# Antibody Fv design against an HPr family phosphocarrier protein from Bacillota

Target sequence: MVRQIKLTQDQVQKFVSVTSKCDFDIDIYYNRYIVDAKSFLGVYGLDFSKSLAVSYEGYNQELEELLGDLAVAC

Starting Fv, with its heavy chain (HC) and light chain (LC) each numbered sequentially: VH: QVQLVQSGAEVKKPGSSVKVSCKASGGSFSRDAFSWVRQAPGQGLEWMGRIIIIQDKPNYAQKFQGRVTITADKSTSTAYMELSSLRSEDTAVYYCARIEDSYTKYSLAMNYWGQGTLVTVSS VL: DIQMTQSPSSVSASVGDRVTITCRASQGVSDMLAWYQQTPGKAPKLLIYAGSNLYSGVPSRFSGSGSGTDFTLTISSLQPEDFATYYCQQEYYLPDTFGPGTKVDIK

Computed backbone of the complex, before any changes:
């Protein structure tokens, strides 16, 4: 599963709080720069001007709602 | 057990440089960030900059831009701060401080501090 | 840079007193504000992170509140070891900035 999102600095705290509740690994990345989505410092250091890909295998309702709210327009 | 041990006090002449080391033990060095904060005698705390280790990306306060270099060596778990073109007003205690990713998930708060390094700049 | 102010700059208080220290940021910093305690001759130590969260091992008489521009540190019943200088620090905008400090002295 890969979701495209736009993330701002204000949203990092909420983002990590949700990803940290998931019992599966979650990656967030742009190009070849891949970060553990459960790492606050890792996510905080991302380039927020980029569209970010979120990659995971599993299901969590709160995560799906969050990623839907952050989704890049389609 | 997390500890930060800094290099010893230094006396420097104006115009020279100083490089302070901060050896970290415990925790996961590569996932953390390190800030440098100084305190002139009788004064408050002044943030100098931070390096997020996994990003290898230092950020500096504008006041120190061009004079400060913050680096890290993962193989020795050591952070460094180098300040060049020293002046008498750079006389201060220099602290390294650790931002531990696993504890401060939603924060850049500095939860561990080194003992401080006195740098005295005198002619 | 974000300007941080603290009030009062100093306070004289007795053991058992309630002490309230305020911190104001020149722009909103969300809840990305920390409080530090520093006793003379020692490194600062973390009390409160993210505006209101008590750091591990810090006594429950310390509490933080606020968000945006106005933040408060409260010591509900002052103890002898609490005579120190207290600093707020915002971490939302680069560069991080500290308040000027509030000295808590014995009356």
């Amino acid at each position: 599963m890969v979701r495209q999102i736009k993330l701002t600095q204000d949203q990092v705290q909420k983002f990590v709080s949700v990803t940290s509740k998931c019992d599966f690994d979650i990656d967030i990345y742009y190009n070849r720069y891949i970060v553990d989505a459960k790492s606050f410092l890792g996510v905080y250091g991302l380039d927020f001007s980029k569209s970010l890909a979120v990659s995971y295998e599993g299901y969590n309702q709160e995560l799906e709602e969050l990623l839907g709210d952050l989704a890049v327009a389609c | 057990q997390v500890q930060l041990v800094q290099s010893g006090a230094e006396v420097k002449k104006p115009g020279s440089s100083v490089k302070v080391s901060c050896k970290a033990s415990g925790g996961s060095f590569s996932r953390d960030a390190f800030s440098w904060v100084r305190q002139a005698p009788g004064q408050g705390l002044e943030w100098m900059g931070r390096i997020i280790i996994i990003q290898d990306k230092p950020n500096y306060a504008q006041k120190f831009q061009g004079r400060v270099t913050i680096t890290a060596d993962k193989s020795t778990s050591t952070a460094y701060m180098e300040l060049s073109s020293l002046r008498s007003e750079d006389t201060a205690v220099y602290y390294c401080a650790r931002i531990e990713d696993s504890y401060t998930k939603y924060s850049l708060a500095m939860n561990y501090w080194g003992q401080g390094t006195l740098v005295t700049v005198s002619s | 840079d974000i300007q941080m102010t603290q009030s009062p700059s100093s306070v004289s208080a007795s053991v058992g007193d309630r002490v309230t220290i305020t911190c104001r940021a020149s722009q909103g910093v969300s809840d990305m504000l920390a409080w530090y305690q520093q006793t003379p001759g020692k490194a600062p130590k973390l009390l409160i992170y993210a505006g209101s969260n008590l750091y591990s091992g810090v006594p429950s008489r310390f509490s933080g509140s606020g968000s945006g521009t106005d933040f408060t540190l409260t010591i509900s019943s002052l103890q002898p070891e609490d005579f120190a200088t207290y600093y707020c620090q915002q971490e939302y905008y680069l560069p991080d900035t500290f308040g000027p400090g509030t000295k808590v002295d014995i009356k």

All structures and binding effects here are computed predictions, with no experimental measurements behind them.

## 1. HC R31N and HC I54Y

HC Arg31 in CDR-H1 grazes target Asp36, Ser39 and Leu41, and HC Ile54 in CDR-H2 grazes target Tyr33. It would seem that the two replacements leave predicted affinity about where it was, so the starting design remains the running best.

HC Asn31 only brushes Leu41, while HC Tyr54 packs against target Val35 and Gly42. HC Ile52 also reaches Leu41, and HC Asp56 hydrogen-bonds to Tyr33. These added contacts bring no clear net benefit.

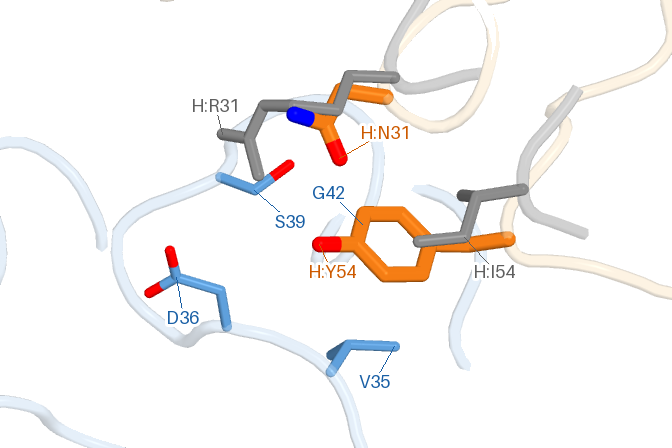
HC I54Y and R31N, with old side chains in gray, new ones in orange, and target Val35, Asp36, Ser39 and Gly42 in blue. Dashes in these pictures mark polar contacts in a single prediction; a bond that most other predictions lack is treated as absent in the text.

## 2. HC R50N and HC T104I

HC Arg50 in CDR-H2 makes marginal contact with target Tyr44, and HC Thr104 in CDR-H3 has no persistent contact. Per the run, this pair appears to compromise predicted binding and is dropped.

The candidate has no reliable docked structure. Such sparse original contacts do not explain the loss, though either residue might support loop shape.

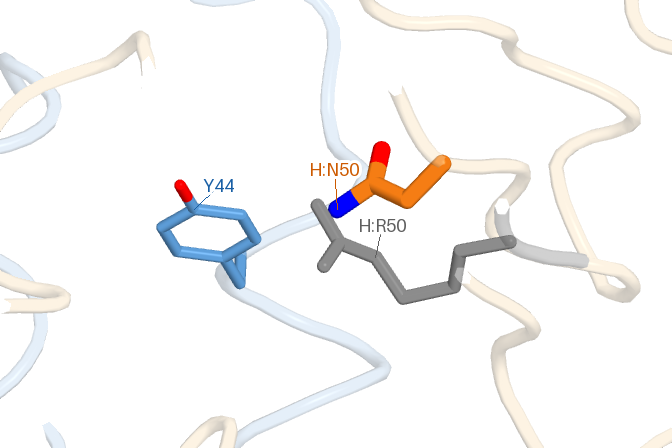
HC R50N near target Tyr44.

## 3. HC Y106P and HC S107A

In CDR-H3, HC Tyr106 lies against target helix residues Gln13, Val16 and Ser17, and HC Ser107 brushes target Phe40. Assuming the binder acquires both replacements, the complex is predicted to be less stable, and the running best stays.

No dependable binding mode emerges. Proline restricts the backbone and removes its NH donor, which may distort the loop, although S107A could contribute.

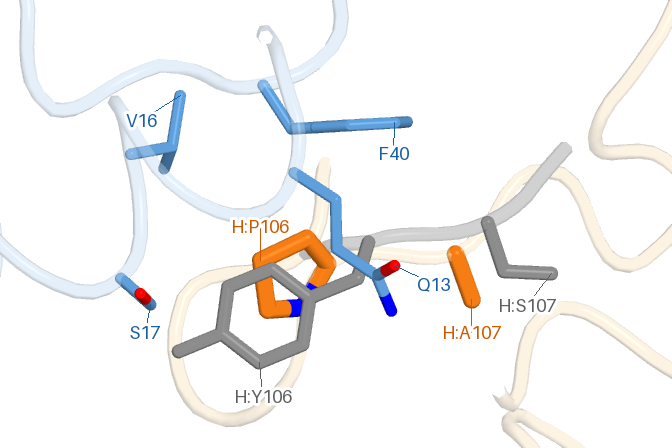
HC Y106P and S107A with target Gln13, Val16, Ser17 and Phe40.

## 4. HC R50Y and HC D101V

HC Arg50 sits at the edge of target Tyr44. HC Asp101 in CDR-H3 hydrogen-bonds to target Ser39 and the backbone of Phe40 and Leu41, and packs against Ser39 and Leu41. Predicted affinity after these replacements stands far below that of the running best, so neither is kept.

The candidate cannot be placed with confidence. Phe40 and Leu41 begin a helix, where exposed backbone NH groups typically welcome a carboxylate. Valine cannot accept those hydrogen bonds, a plausible cause that is not separated from R50Y.

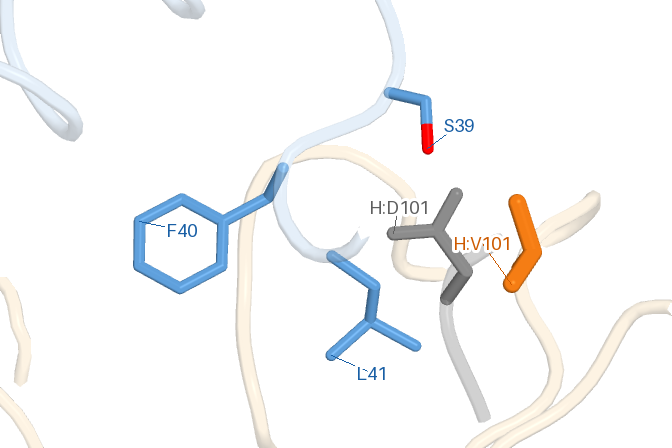
HC D101V with target Ser39, Phe40 and Leu41.

## 5. HC K105H and HC Y106S

HC Lys105 in CDR-H3 has no lasting target contact, while HC Tyr106 covers target Gln13, Val16 and Ser17. Variant HC K105H with Y106S -> predicted affinity near parity, and the running best is unchanged.

HC His105 also stays clear of the target. HC Ser106 hydrogen-bonds to Gln13 through its own backbone and packs against target Phe40. The ring therefore seems dispensable here, perhaps because a backbone contact compensates.

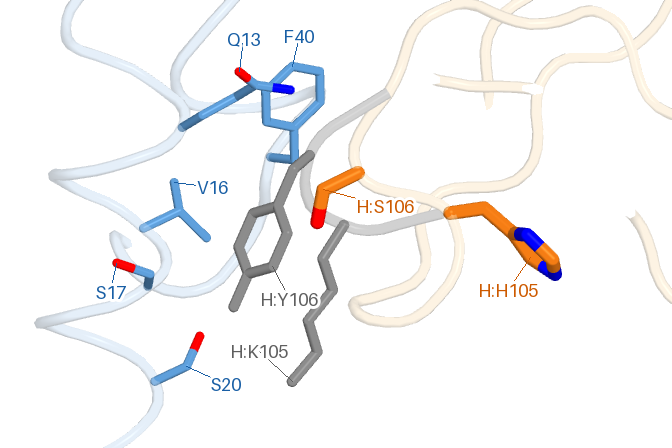
HC Y106S and K105H with target Gln13, Val16, Ser17, Ser20 and Phe40.

## 6. HC K57P and HC D101A

HC Lys57 in CDR-H2 does not consistently reach the target, whereas HC Asp101 hydrogen-bonds to target Ser39 and the Phe40 and Leu41 backbone. It would seem that the pair leaves predicted affinity much lower, and it is discarded.

The docking is uncertain. Alanine, like valine, has no side-chain acceptor for the start of the helix, though proline may separately disturb CDR-H2.

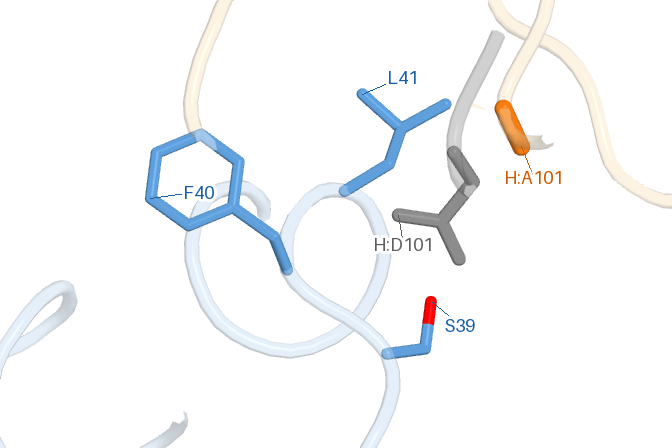
HC D101A with target Ser39, Phe40 and Leu41.

## 7. HC I99D and HC Y106F

HC Ile99 in CDR-H3 rests against target Leu41, and HC Tyr106 against target Gln13, Val16 and Ser17. Per the run, these replacements appear to compromise predicted binding severely, and the starting design holds.

No trustworthy complex is obtained. Y106F removes only a hydroxyl at a position that tolerates serine. The likelier cause is I99D, which puts a charge where a hydrophobic side chain covers Leu41.

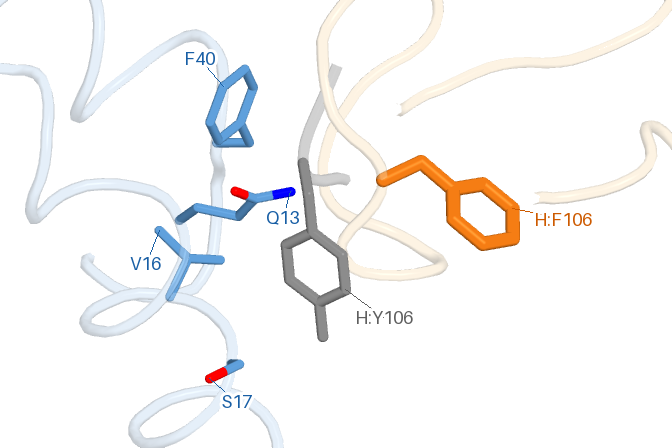
HC Y106F laid onto the earlier design's pose, with target Gln13, Val16, Ser17 and Phe40.

## 8. LC D31N and LC A50N

LC Asp31 in CDR-L1 grazes target Gln13, and LC Ala50 in CDR-L2 makes no regular contact. Assuming the binder acquires both asparagines, the complex is predicted to be more stable. This candidate becomes the running best.

LC Asn50 hydrogen-bonds to Gln13, LC Asn31 still only grazes it, and HC Ile52 gains packing against target Leu41. Amides both donate and accept hydrogen bonds, which probably suits a glutamine partner, but the credit cannot be divided.

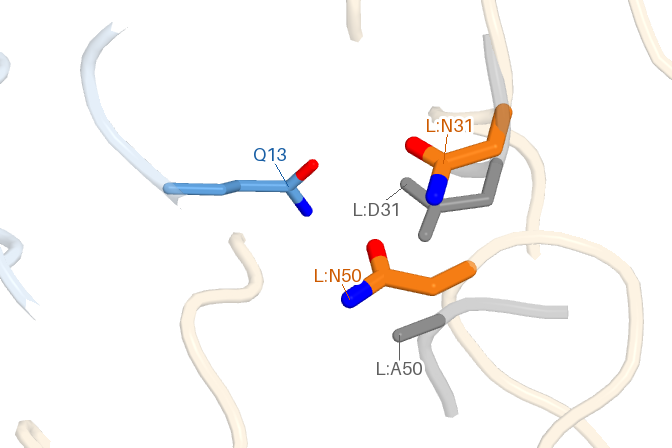
LC D31N and A50N around target Gln13.

## 9. HC Q55Y and LC M32E

HC Gln55 in CDR-H2 packs against target Gly45. LC Met32 in CDR-L1, which meets target Phe40 in the starting design, has no steady contact in the running best. Predicted affinity after these replacements stands above that of the running best, and both are carried forward.

HC Tyr55 spreads across target Tyr30, Tyr33, Val35, Gly42 and Gly45 and hydrogen-bonds to the Gly42 backbone. LC Glu32 merely brushes target Gln9 and Gln13, and HC Tyr106 loses its packing against Gln13. Glycines leave room for a ring to lie close to the helix, making the tyrosine the likelier contributor.

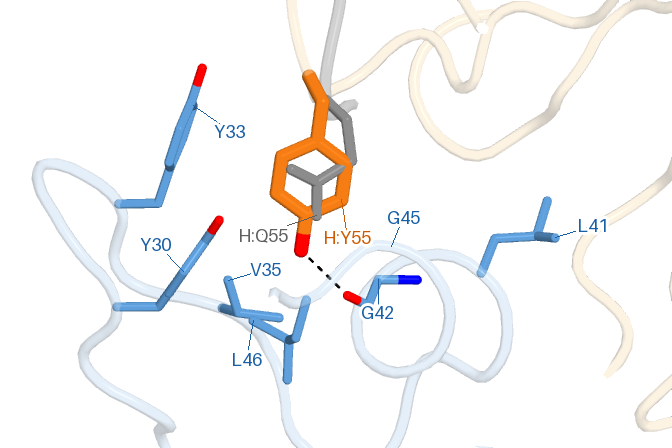
HC Q55Y with target Tyr30, Tyr33, Val35, Leu41, Gly42, Gly45 and Leu46.

## 10. HC I54Y and LC E91S

HC Ile54 now skims target Tyr33 and Gly42, and LC Glu91 in CDR-L3 skims target Gln9 and Tyr44. Variant HC I54Y with LC E91S -> predicted affinity gain, giving a new running best.

HC Tyr54 packs against Tyr33 and hydrogen-bonds to the backbone of target Ile34 in the strand. LC Ser91 keeps the same faint contacts. LC Tyr92 regains a hydrogen bond to target Asp10, while HC Tyr55 loses target Val35. I54Y gives no net gain in candidate 1, so the benefit may depend on the neighboring HC Tyr55 or come from E91S.

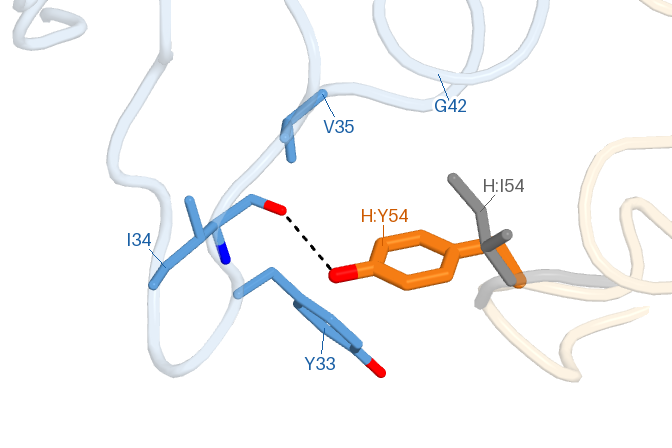
HC I54Y with target Tyr33, Ile34, Val35 and Gly42.

## 11. HC E100L and HC Y106L

HC Glu100 in CDR-H3 has no stable target contact. HC Tyr106 now packs against target Val16, Ser17 and Phe40, and its backbone hydrogen-bonds to target Gln13. It would seem that the two leucines leave predicted affinity far lower, and they are not retained.

HC Leu100 grazes target Leu41. HC Leu106 keeps the backbone bond and packs against Gln13, Val16 and Ser17, but not Phe40. HC Tyr103 gains target Ser20, while HC Tyr54 loses its packing against target Tyr33 and LC Tyr92 its bond to target Asp10. These shifts do not readily explain so large a drop.

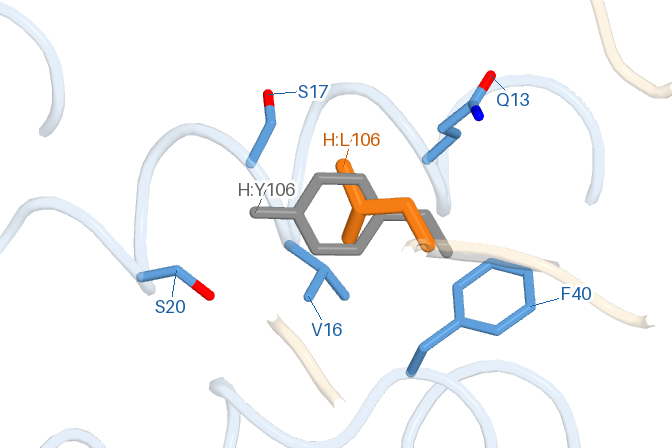
HC Y106L with target Gln13, Val16, Ser17, Ser20 and Phe40.

## 12. HC Y54I and HC L108V

HC Tyr54 engages target Tyr33 and the Ile34 backbone, and HC Leu108 in CDR-H3 packs against target Phe40 and Tyr44. Per the run, the pair appears roughly neutral for predicted binding, so the running best stays.

HC Ile54 only skims Tyr33 and Gly42, the shorter HC Val108 retains just Tyr44, and HC Tyr106 loses its backbone bond to target Gln13. New contacts may compensate: HC Ile52 packs against target Leu41, HC Tyr55 against target Val35, and LC Glu32 hydrogen-bonds to target Gln9.

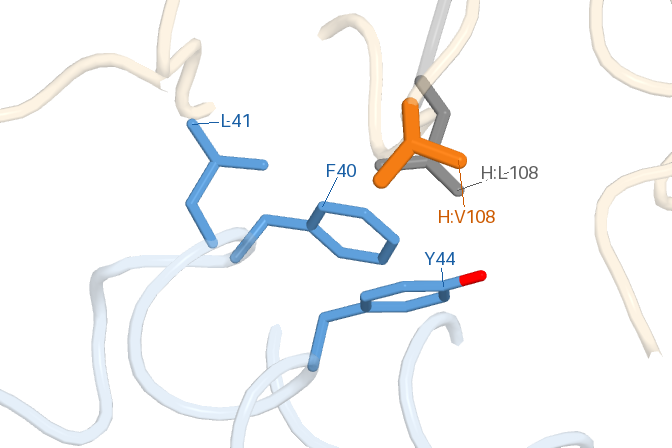
HC L108V with target Phe40, Leu41 and Tyr44.

## 13. HC Y55L and HC D101R

HC Tyr55 covers target Tyr33, Gly42 and Gly45 and hydrogen-bonds to the Gly42 backbone. HC Asp101 holds target Ser39, Phe40 and Leu41. Assuming the binder acquires both replacements, the complex is predicted to be much less stable, and the candidate is set aside.

Its position on the target is unresolved. Arginine brings bulk and positive charge to a helix end that probably favors a small anion, and leucine lacks tyrosine's flat ring and hydroxyl. Both may contribute.

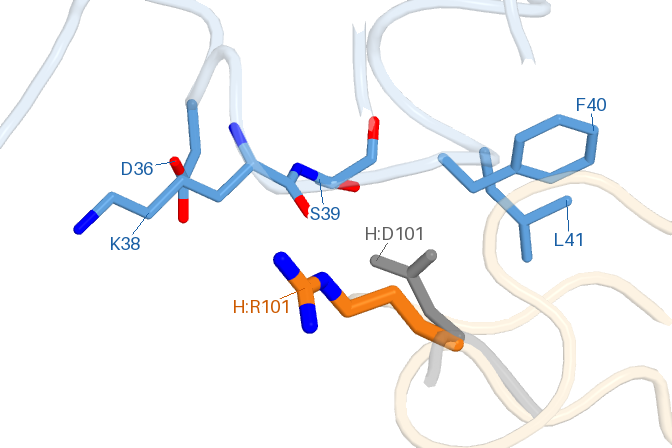
HC D101R laid onto the earlier design's pose, with target Asp36, Lys38, Ser39, Phe40 and Leu41.

## 14. HC R31N and HC Y54A

HC Arg31 brushes target Ser39 and Leu41, while HC Tyr54 contacts target Tyr33 and the Ile34 backbone. Predicted affinity after these replacements stands below that of the running best, and neither is adopted.

HC Asn31 grazes Leu41, and HC Ala54 makes no consistent contact. HC Tyr55 also loses Tyr33, and LC Tyr92 its bond to target Asp10. Since isoleucine is tolerated in candidate 12, HC position 54 may need bulk more than a particular hydrogen bond, although R31N could share responsibility.

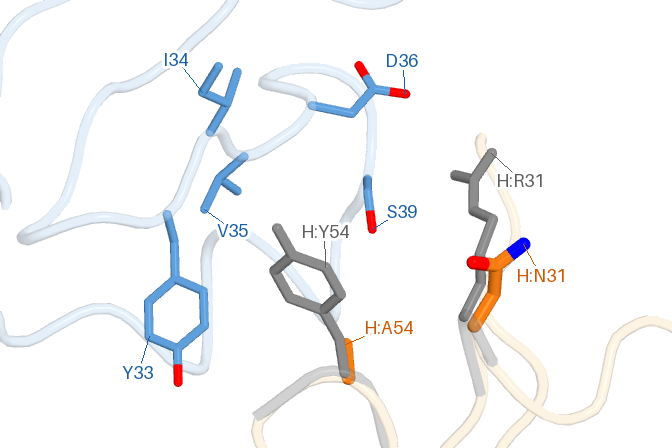
HC Y54A and R31N with target Tyr33, Ile34, Val35, Asp36 and Ser39.

## 15. HC Y55Q and LC N31S

HC Tyr55 lies across target Tyr33, Gly42 and Gly45, bonding to the Gly42 backbone. In the running best, LC Asn31 hydrogen-bonds to target Gln13. Variant HC Y55Q with LC N31S -> predicted affinity loss, so neither is kept.

HC Gln55 reaches only Gly45, through packing and a hydrogen bond to its backbone, and LC Ser31 loses Gln13. HC Tyr54 trades target Tyr33 and Ile34 for Val35, and HC Asp101 stops packing against target Ser39. HC Arg31 gains a salt bridge to target Asp36 and HC Ile52 packs against target Leu41, apparently too little to offset the lost ring and amide.

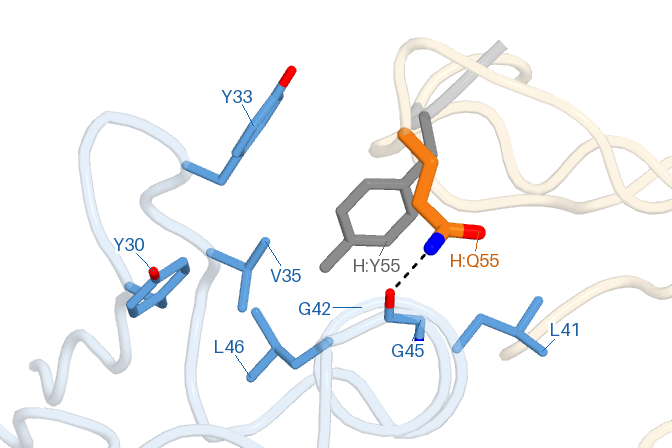
HC Y55Q with target Tyr30, Tyr33, Val35, Leu41, Gly42, Gly45 and Leu46.

## The final design and what the target wants

The overall best is candidate 10: VH: QVQLVQSGAEVKKPGSSVKVSCKASGGSFSRDAFSWVRQAPGQGLEWMGRIIIYYDKPNYAQKFQGRVTITADKSTSTAYMELSSLRSEDTAVYYCARIEDSYTKYSLAMNYWGQGTLVTVSS VL: DIQMTQSPSSVSASVGDRVTITCRASQGVSNELAWYQQTPGKAPKLLIYNGSNLYSGVPSRFSGSGSGTDFTLTISSLQPEDFATYYCQQSYYLPDTFGPGTKVDIK

It carries HC I54Y and Q55Y with LC D31N, M32E, A50N and E91S. Its predicted binding is far better than the starting design's, and its modelled interface is moderately confident.

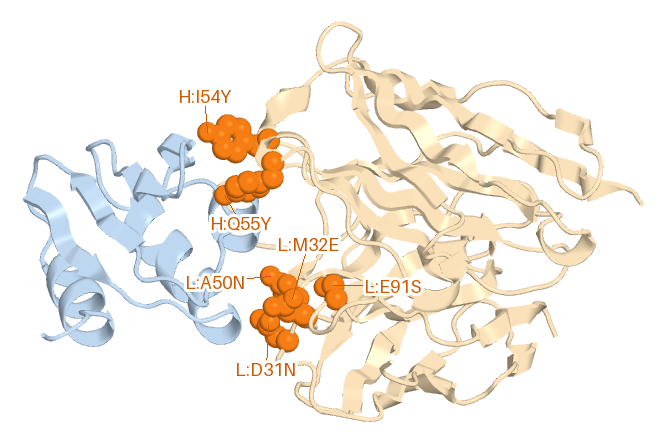
The whole final complex, with the target in pale blue, the binder in pale orange, and side chains that differ from the start as orange spheres.

The predictions favor aspartate at HC 101, hydrogen-bonded to target Ser39 and the backbone of Phe40 and Leu41. Around it they favor hydrophobic cover: HC Ala33 and Ile99 against Leu41, HC Ile52 against Tyr44, and HC Leu108 against Phe40 and Tyr44. Tyrosine at HC 55 suits the surface formed by target Tyr33, Gly42 and Gly45, with a bulky neighbor at HC 54.

Along the other target helix, the favored contacts are largely polar. An LC amide meets Gln13 (Asn31 in the final model), and LC Tyr92 hydrogen-bonds to Gln9 and Asp10. HC Tyr106 adds packing and a backbone bond to Gln13, though serine is tolerated there in the starting background.

Every replacement is tested in a pair, so individual assignments remain inferences. The predictions argue most strongly against replacing HC Asp101, putting a charge at HC 99, or combining leucines at HC 100 and 106. They also discourage replacing HC Arg50 or Tyr55, shrinking HC 54 to alanine, and placing proline at HC 106.